Student: The target is a Tox-REase-9 domain-containing protein from Actinomycetes.

Target sequence: MSYKNALGAGCDFEVTLPSGLRPDAVDWKNRVVRELKSDAKSSQATGRRQLKQYVAELEEMTGQSWTGHLDTYKRFG

Starting nanobody, numbered sequentially: QVQLVESGGGLAKPGGSLRLSCVATGTIYRINLMGWYRQAPGKDRELVAEINSYGDTKYADSVKGRFTISRDDAKNAVYLQMSDLKSEDTAVYYCNIIVLLVRGKKTPLGSYWGQGTRVTVSS

Predicted starting complex, target first:
């Protein structure tokens, strides 16, 4: 099941923020911004840093609180 | 580009009613969030009400039960029905929308503000 199918119709995907940042998904109903990374520690650390940036911009733009959520997938190969 | 035109402000007596309207024009794919903010002289701008594309609403505590936000996606419009007006509601009211401008691989998100419409509540 793809990431888009797993999250369903409640999210906007491939959204470009005014800054040029590009979160993987924005959930307007719950005010959650999501980033998808592999479960590698370095990938997760990158995702958390990106989410802080996304949250800061969304909060500034909307004047409301937002939550960053890191989604992971298993690295197999 | 997106432009917002607000209307419906004016003078009201305490206990009276006004209906604010905000109509968006321009290149719009979808409006994700619509809201009304207000700013009284010498005070910070504050959220009054907002409504998302799912119809979920949020209100400032000071207006709950008196104000109702609604949206009309066919007209790209948001409304604020204000009832039981109080002198404390005197402010310039601003419409804000958060929109997806186009459908595509890079879907741009924009935030736009109206020019403001003045509401004065006085005896």
């Amino acid at each position: 099941m793809s990431y888009k199918n797993a999250l369903g119709a409640g999210c906007d995907f491939e959204v470009t923020l005014p800054s040029g940042l590009r979160p993987d998904a924005v959930d307007w109903k719950n005010r959650v911004v999501r980033e998808l990374k592999s479960d590698a520690k370095s990938s997760q650390a990158t995702g958390r840093r990106q989410l802080k940036q996304y949250v800061a911009e969304l909060e500034e733009m909307t004047g409301q609180s937002w939550t960053g959520h890191l989604d992971t997938y298993k690295r197999f190969g | 580009q997106v432009q917002l035109v607000e209307s419906g402000g004016g003078l009201a007596k305490p206990g009276g009613s006004l209906r604010l309207s905000c109509v968006a024009t321009g290149t719009i794919y979808r409006i994700n969030l619509m809201g009304w903010y207000r700013q009284a002289p010498g005070k910070d701008r504050e959220l009054v009400a907002e409504i998302n594309s799912y119809g979920d609403t949020k209100y400032a505590d000071s207006v709950k039960g008196r104000f109702t936000i609604s949206r009309d996606d066919a007209k790209n419009a948001v409304y604020l029905q204000m009832s039981d007006l109080k002198s404390e509601d005197t402010a310039v009211y601003y419409c804000n929308i958060i929109v997806l401008l186009v459908r595509g691989k890079k879907t741009p998100l924009g935030s736009y503000w109206g020019q403001g419409t003045r509401v004065t509540v006085s005896s």

Tutor: Every structure and outcome here is a computed prediction, with no binding measurements behind it.

Student: The first trial is p.Ile98Glu. The binder's Ile98, in CDR3, rests against target Trp28, Met61 and Thr62. What is it predicted to do to binding?

Tutor: It weakens predicted binding greatly, so we keep the starting design as the parent sequence. No reliable pose emerges, probably because a carboxylate is costly to bury against a largely nonpolar patch.

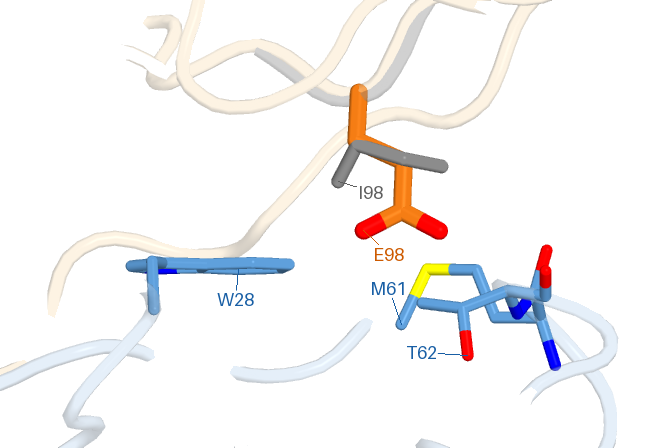
Binder mutation p.Ile98Glu near target Trp28, Met61 and Thr62, with the old side chain gray, the new one orange and target residues blue. Dashes in these pictures mark polar contacts in a single prediction; the text goes by what most predictions agree on, which may be fewer bonds.

Student: Glu50 in CDR2 touches target Gln64. Leu109 in CDR3 contacts target Val15, Trp28 and Met61 and pairs backbones with Thr16. Is p.Glu50His/p.Leu109Gln predicted to bind more strongly?

Tutor: No, it is modelled as far weaker, with no dependable placement. A polar glutamine may suit that greasy site poorly, though either mutation could be responsible.

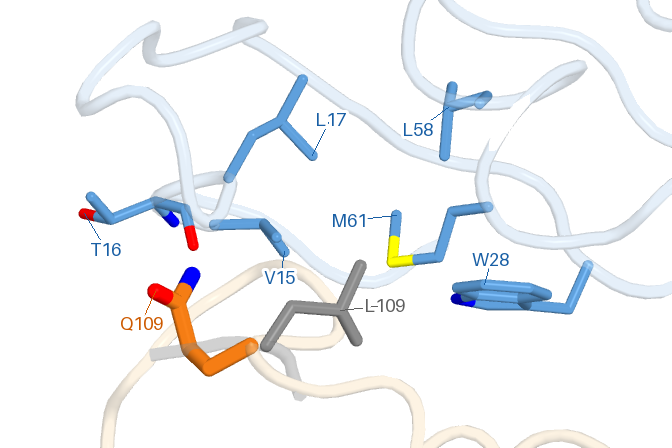
The p.Leu109Gln mutation near target Val15, Trp28 and Met61.

Student: Lys106 in CDR3 lies against target Arg22. Does p.Lys106Trp sacrifice predicted strength?

Tutor: No, predicted strength improves, and this becomes the parent sequence. Trp106 contacts target Glu14, Val15, Arg22 and Pro23, and its backbone hydrogen-bonds to Glu14 and Thr16. The broad ring likely helps by covering more surface and removing a positive charge beside the arginine.

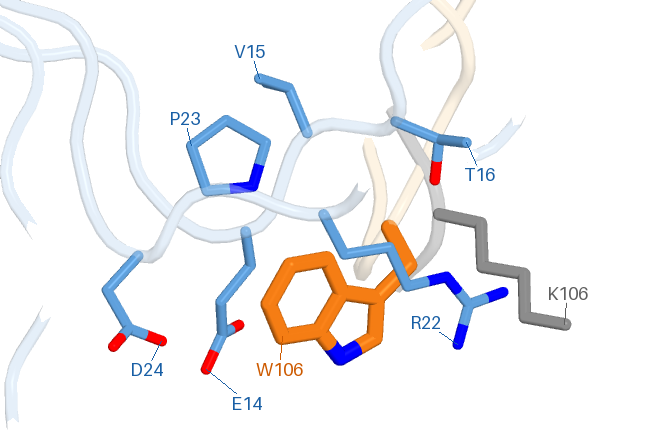
The p.Lys106Trp mutation with target Glu14, Val15, Arg22 and Pro23.

Student: Leu33 in CDR1 touches target Thr62, and Lys105 in CDR3 touches target Glu14. Does p.Leu33Tyr/p.Lys105Arg improve predicted binding?

Tutor: No, the prediction is roughly neutral, so neither is kept. Tyr33 meets target Trp28 and Arg105 forms a salt bridge with target Glu14, but binder Glu50 and Tyr54 lose hydrogen bonds. Gains and losses may cancel.

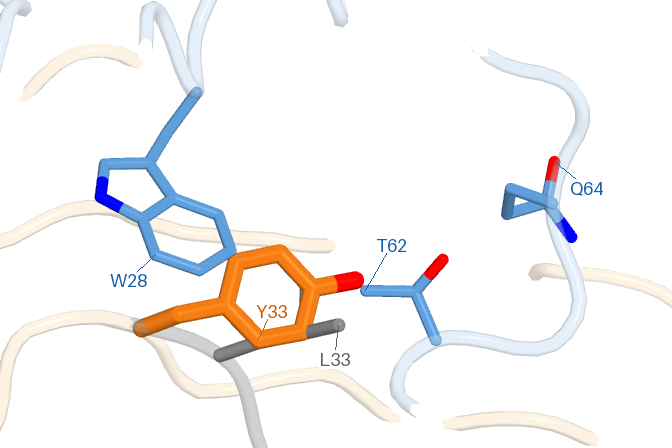
The p.Leu33Tyr mutation with target Trp28, Thr62 and Gln64.

Student: Asn32 in CDR1 hydrogen-bonds to target Asp12 and touches Trp28, while Leu100 in CDR3 sits against target Val15. Is p.Asn32Thr/p.Leu100Met worth it?

Tutor: Probably not; binding is predicted to fall sharply, and the pose becomes uncertain. Both sites may be sensitive to shape, but this trial cannot separate them.

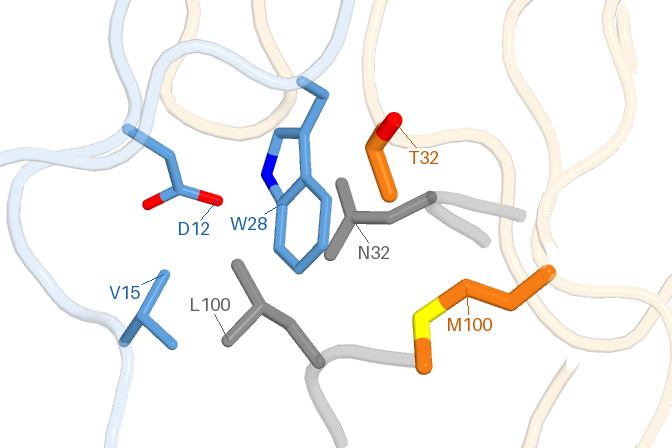
The p.Asn32Thr/p.Leu100Met mutations near target Asp12, Val15 and Trp28.

Student: What does p.Leu100Asp alone do in the prediction, replacing that leucine against target Val15?

Tutor: It greatly weakens modelled binding and leaves no trustworthy pose. Aspartate probably gives up nonpolar contact while bringing negative charge close to target Asp12.

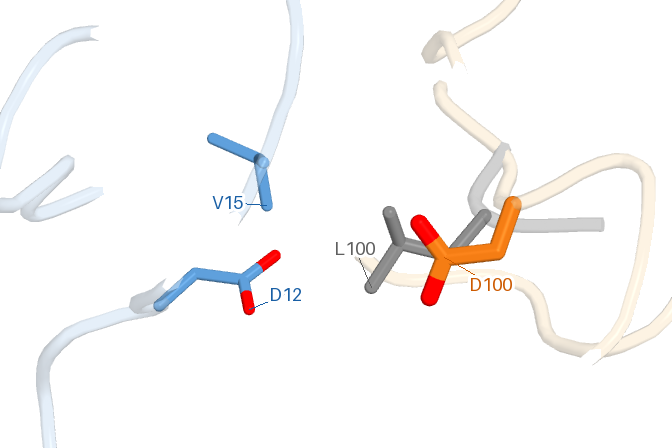
The p.Leu100Asp mutation near target Asp12 and Val15.

Student: Asn52 in CDR2 only grazes target Trp28 and Lys29. Is p.Asn52Gln predicted to bind more strongly?

Tutor: No, it comes out weaker in the prediction. Gln52 hydrogen-bonds to the target's Trp28 backbone, while binder Glu50 trades its bond with target Gln64 for a salt bridge with target Arg31. These contacts don't clearly explain the decline.

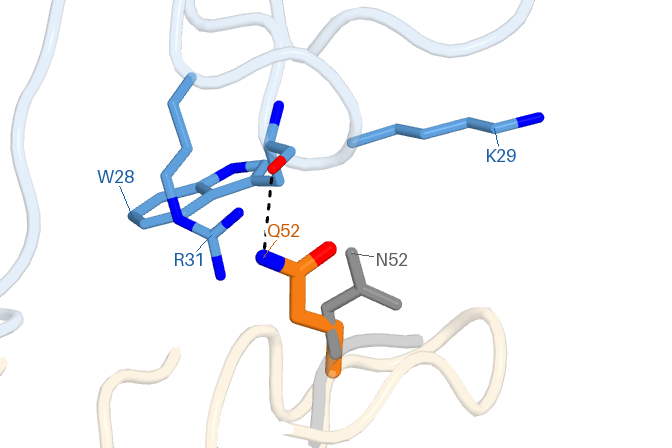
The p.Asn52Gln mutation with target Trp28, Lys29 and Arg31.

Student: Tyr54 in CDR2 hydrogen-bonds to the target's Gly10 backbone and touches Lys29, and Leu100 still meets target Val15. Does p.Tyr54Arg/p.Leu100Lys sacrifice predicted strength?

Tutor: No, predicted strength is preserved, though without a gain the parent sequence stays. The pose shifts, with Arg54 hydrogen-bonding to the backbone of target Ala9 and Lys100 to that of target Glu14. The new arrangement may compensate for losing the leucine.

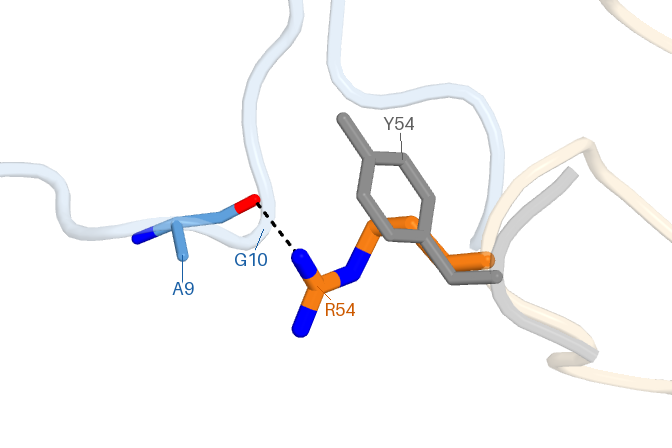
The p.Tyr54Arg mutation with target Ala9 and Gly10, the old binder overlaid on the new pose.

Student: Arg30 in CDR1 forms a salt bridge with target Asp12. Does p.Arg30Asn improve predicted binding?

Tutor: No, it makes predicted binding worse. Asn30 finds no lasting contact, and binder Asp56 also loses its salt bridge with target Lys29. A short, neutral side chain presumably cannot replace arginine's reach and charge.

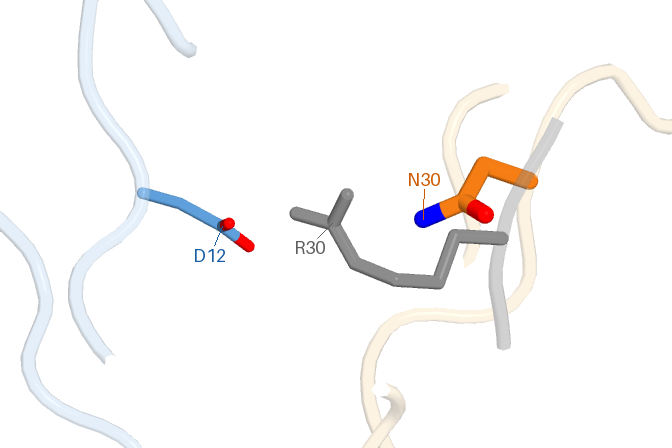
The p.Arg30Asn mutation near target Asp12.

Student: I'm thinking about p.Leu33Gly, at the leucine touching target Thr62. Is it worth it?

Tutor: Probably not; a steep fall in binding is predicted, with no settled pose. Since tyrosine was tolerated in a paired trial, this position may need bulk, or glycine may make CDR1 too flexible.

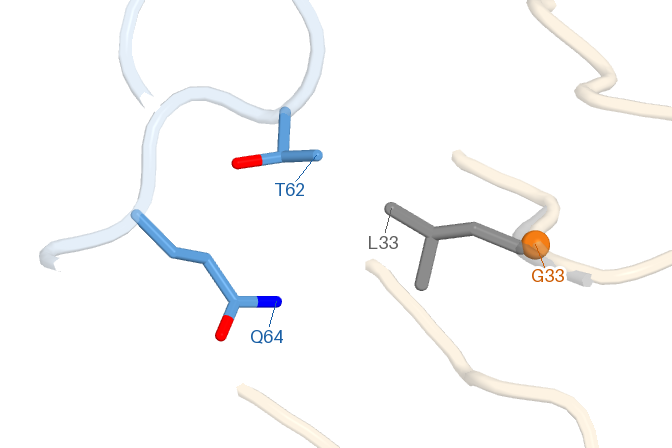
The p.Leu33Gly mutation near target Thr62 and Gln64.

Student: Leu100 contacts target Val15, and Trp106 spans target Glu14, Val15, Arg22 and Pro23. What is p.Leu100Phe/p.Trp106Arg predicted to do?

Tutor: It weakens predicted binding, and the placement is unreliable. Arg106 would restore positive charge beside target Arg22, and Phe100 may be too bulky, but their effects can't be told apart.

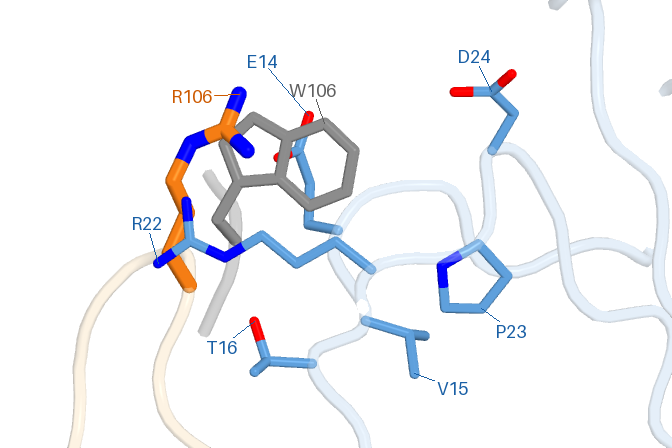
The p.Trp106Arg mutation near target Glu14, Val15, Arg22 and Pro23.

Student: Thr107 in CDR3 pairs its backbone with target Thr16. Is p.Thr107Arg predicted to bind more strongly?

Tutor: Yes, stronger binding is predicted, and the mutation joins the parent sequence. Arg107 makes backbone hydrogen bonds with target Glu14 and Thr16, plus a salt bridge with Glu14. That charge match plausibly helps, even though binder Tyr37 loses its hydrogen bond to target Thr62.

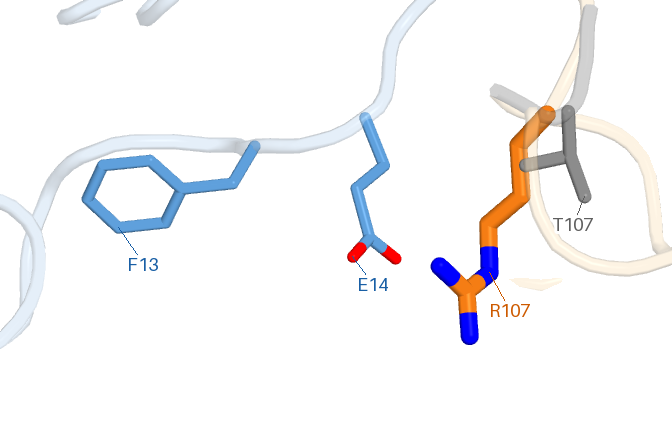
The p.Thr107Arg mutation with target Phe13 and Glu14.

Student: Does p.Asn32Met sacrifice predicted strength? The asparagine still bonds to target Asp12 and touches Trp28.

Tutor: Yes, much of the predicted strength is lost, and no convincing pose remains. Methionine cannot make that hydrogen bond, and its longer side chain may not fit.

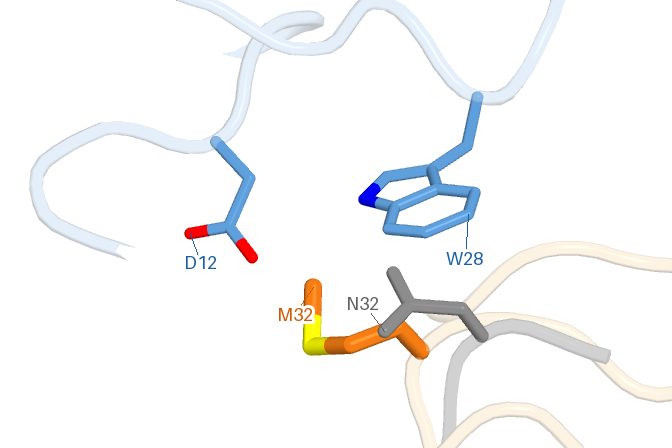
The p.Asn32Met mutation near target Asp12 and Trp28.

Student: Leu100 now touches both target Asp12 and Val15. Does p.Leu100Ile improve predicted binding?

Tutor: No, predicted binding is far worse, without a credible pose. Isoleucine is just as greasy but branches closer to the backbone, which suggests that shape matters here.

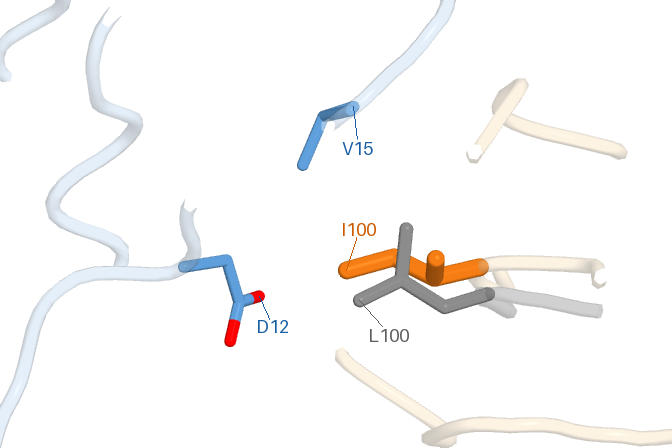
The p.Leu100Ile mutation near target Asp12 and Val15.

Student: Is p.Ile98Arg worth it, at the isoleucine against target Trp28, Met61 and Thr62?

Tutor: Probably not; binding is predicted to drop heavily, and the model cannot place the binder with confidence. Both charges have now fared badly, so this patch likely wants a nonpolar partner.

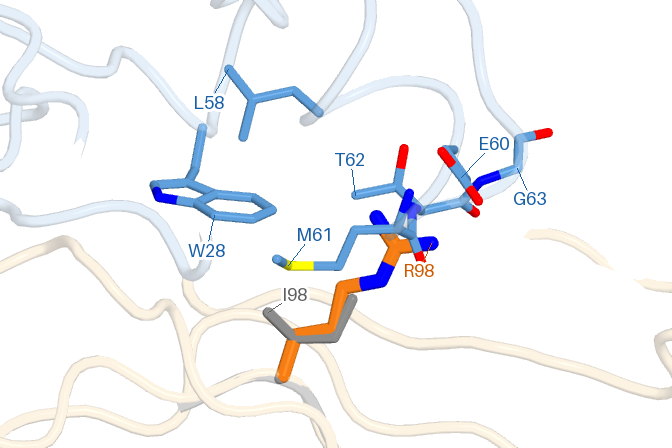
The p.Ile98Arg mutation near target Trp28, Met61 and Thr62.

Student: Glu50 hydrogen-bonds to target Gln64, and Arg107 has its backbone pairing and its salt bridge with target Glu14. What is p.Glu50Asp/p.Arg107Trp predicted to do?

Tutor: It weakens predicted binding. Asp50 still reaches target Gln64, and Trp107 keeps the backbone bonds but merely leans on target Glu14. The lost salt bridge is a plausible cause, though the shorter Asp50 may contribute.

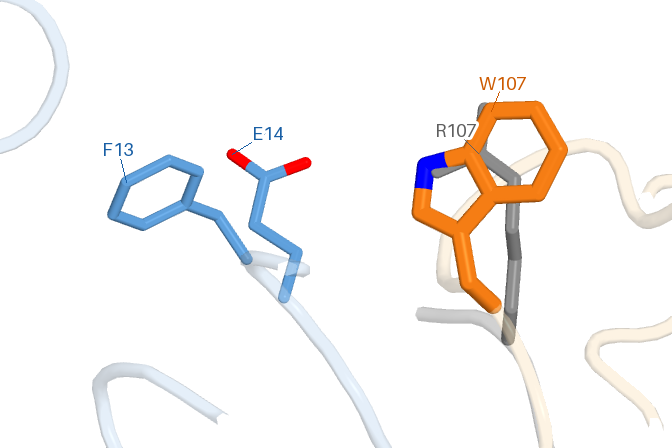
The p.Arg107Trp mutation with target Phe13 and Glu14.

Student: Pro108 in CDR3 only brushes target Thr16. Is p.Pro108Asp predicted to bind more strongly?

Tutor: Yes, it is modelled as stronger and enters the parent sequence. The contacts don't explain why: Asp108 hardly meets target Thr16 either, binder Leu33 and Trp106 each lose a contact, and binder Arg103 comes near the like-charged target Arg22.

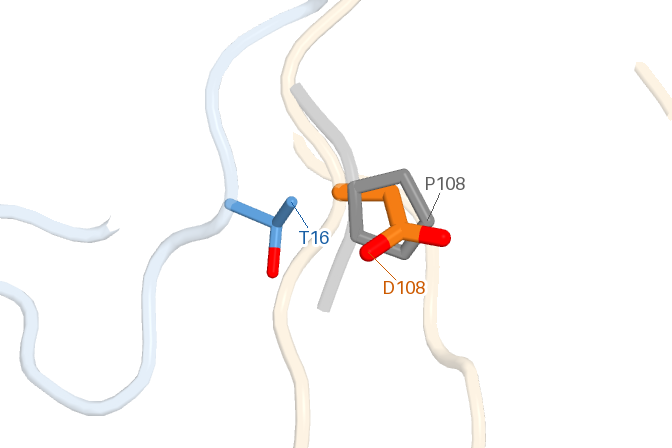
The p.Pro108Asp mutation near target Thr16.

Student: Arg103 in CDR3 sits near target Arg22, while Leu109 pairs backbones with target Thr16 and contacts Leu17, Trp28 and Met61. Does p.Arg103Tyr/p.Leu109Asn sacrifice predicted strength?

Tutor: Yes, predicted strength falls a long way, and the pose is undetermined. Both variants with a polar residue at 109 have fared badly, suggesting the leucine matters, although each carried another mutation.

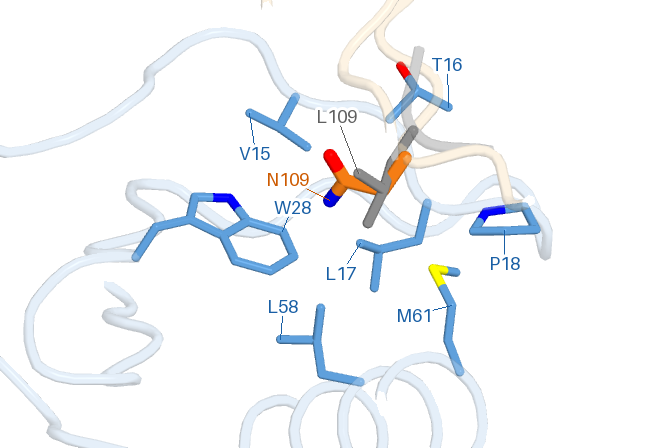
The p.Leu109Asn mutation near target Leu17, Trp28 and Met61.

Student: Asn32 now just rests against target Trp28, and Asp56 in CDR2 has no consistent contact. Does p.Asn32Pro/p.Asp56Thr improve predicted binding?

Tutor: Yes, a gain is predicted, and both pass into the parent sequence. Pro32 keeps the contact with target Trp28, while Thr56 makes no stable one. Binder Leu33 and Trp106 regain target Thr62 and Val15 respectively, and binder Ile98 loses Thr62. Compact proline may steady CDR1, but neither mutation can be credited alone.

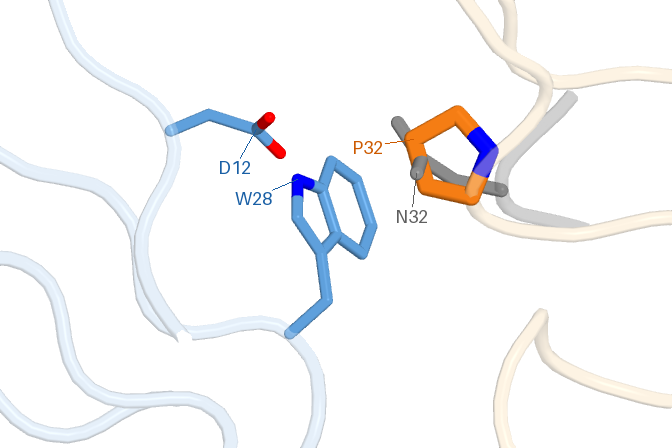
The p.Asn32Pro mutation with target Asp12 and Trp28.

Student: Which design is best overall?

Tutor: The one carrying p.Asn32Pro/p.Asp56Thr/p.Lys106Trp/p.Thr107Arg/p.Pro108Asp. It is predicted to bind far better than the start, with a confidently modelled interface.

Final sequence: QVQLVESGGGLAKPGGSLRLSCVATGTIYRIPLMGWYRQAPGKDRELVAEINSYGTTKYADSVKGRFTISRDDAKNAVYLQMSDLKSEDTAVYYCNIIVLLVRGKWRDLGSYWGQGTRVTVSS

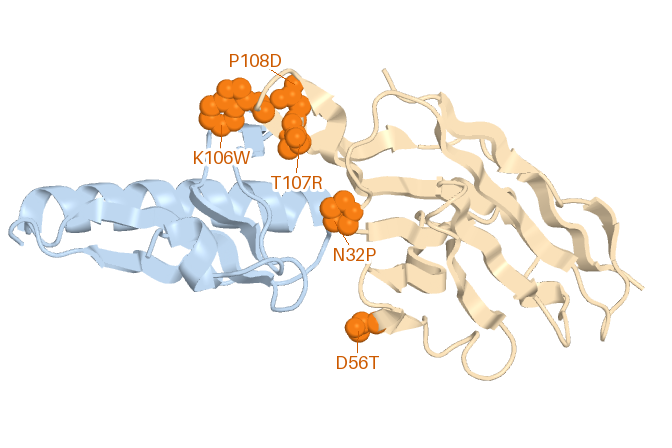
The final complex, with the target pale blue, the binder pale orange and the mutated side chains as orange spheres.

Student: So what does this target want from a binder?

Tutor: The predictions favor nonpolar side chains at binder positions 98 and 109, against target Trp28 and Met61, and leucine at 100, against target Val15. They favor tryptophan at 106 beside target Arg22, and arginine at 107, whose backbone pairs with target Glu14 and Thr16, although its salt bridge is not seen in the final model. Aspartate is preferred to proline at 108, for unclear reasons.

Outside CDR3, they favor binder Arg30 opposite target Asp12, a compact residue at 32 against target Trp28, and some bulk at 33. Binder Glu50 and Tyr54 add hydrogen bonds to target Gln64 and Gly10.

They disfavor charge at 98, glycine at 33, methionine at 32, glutamine at 52 and probably polar residues at 109. Even isoleucine at 100 is predicted to be costly, and the only replacement tolerated there, lysine, comes with a second mutation and a shifted pose.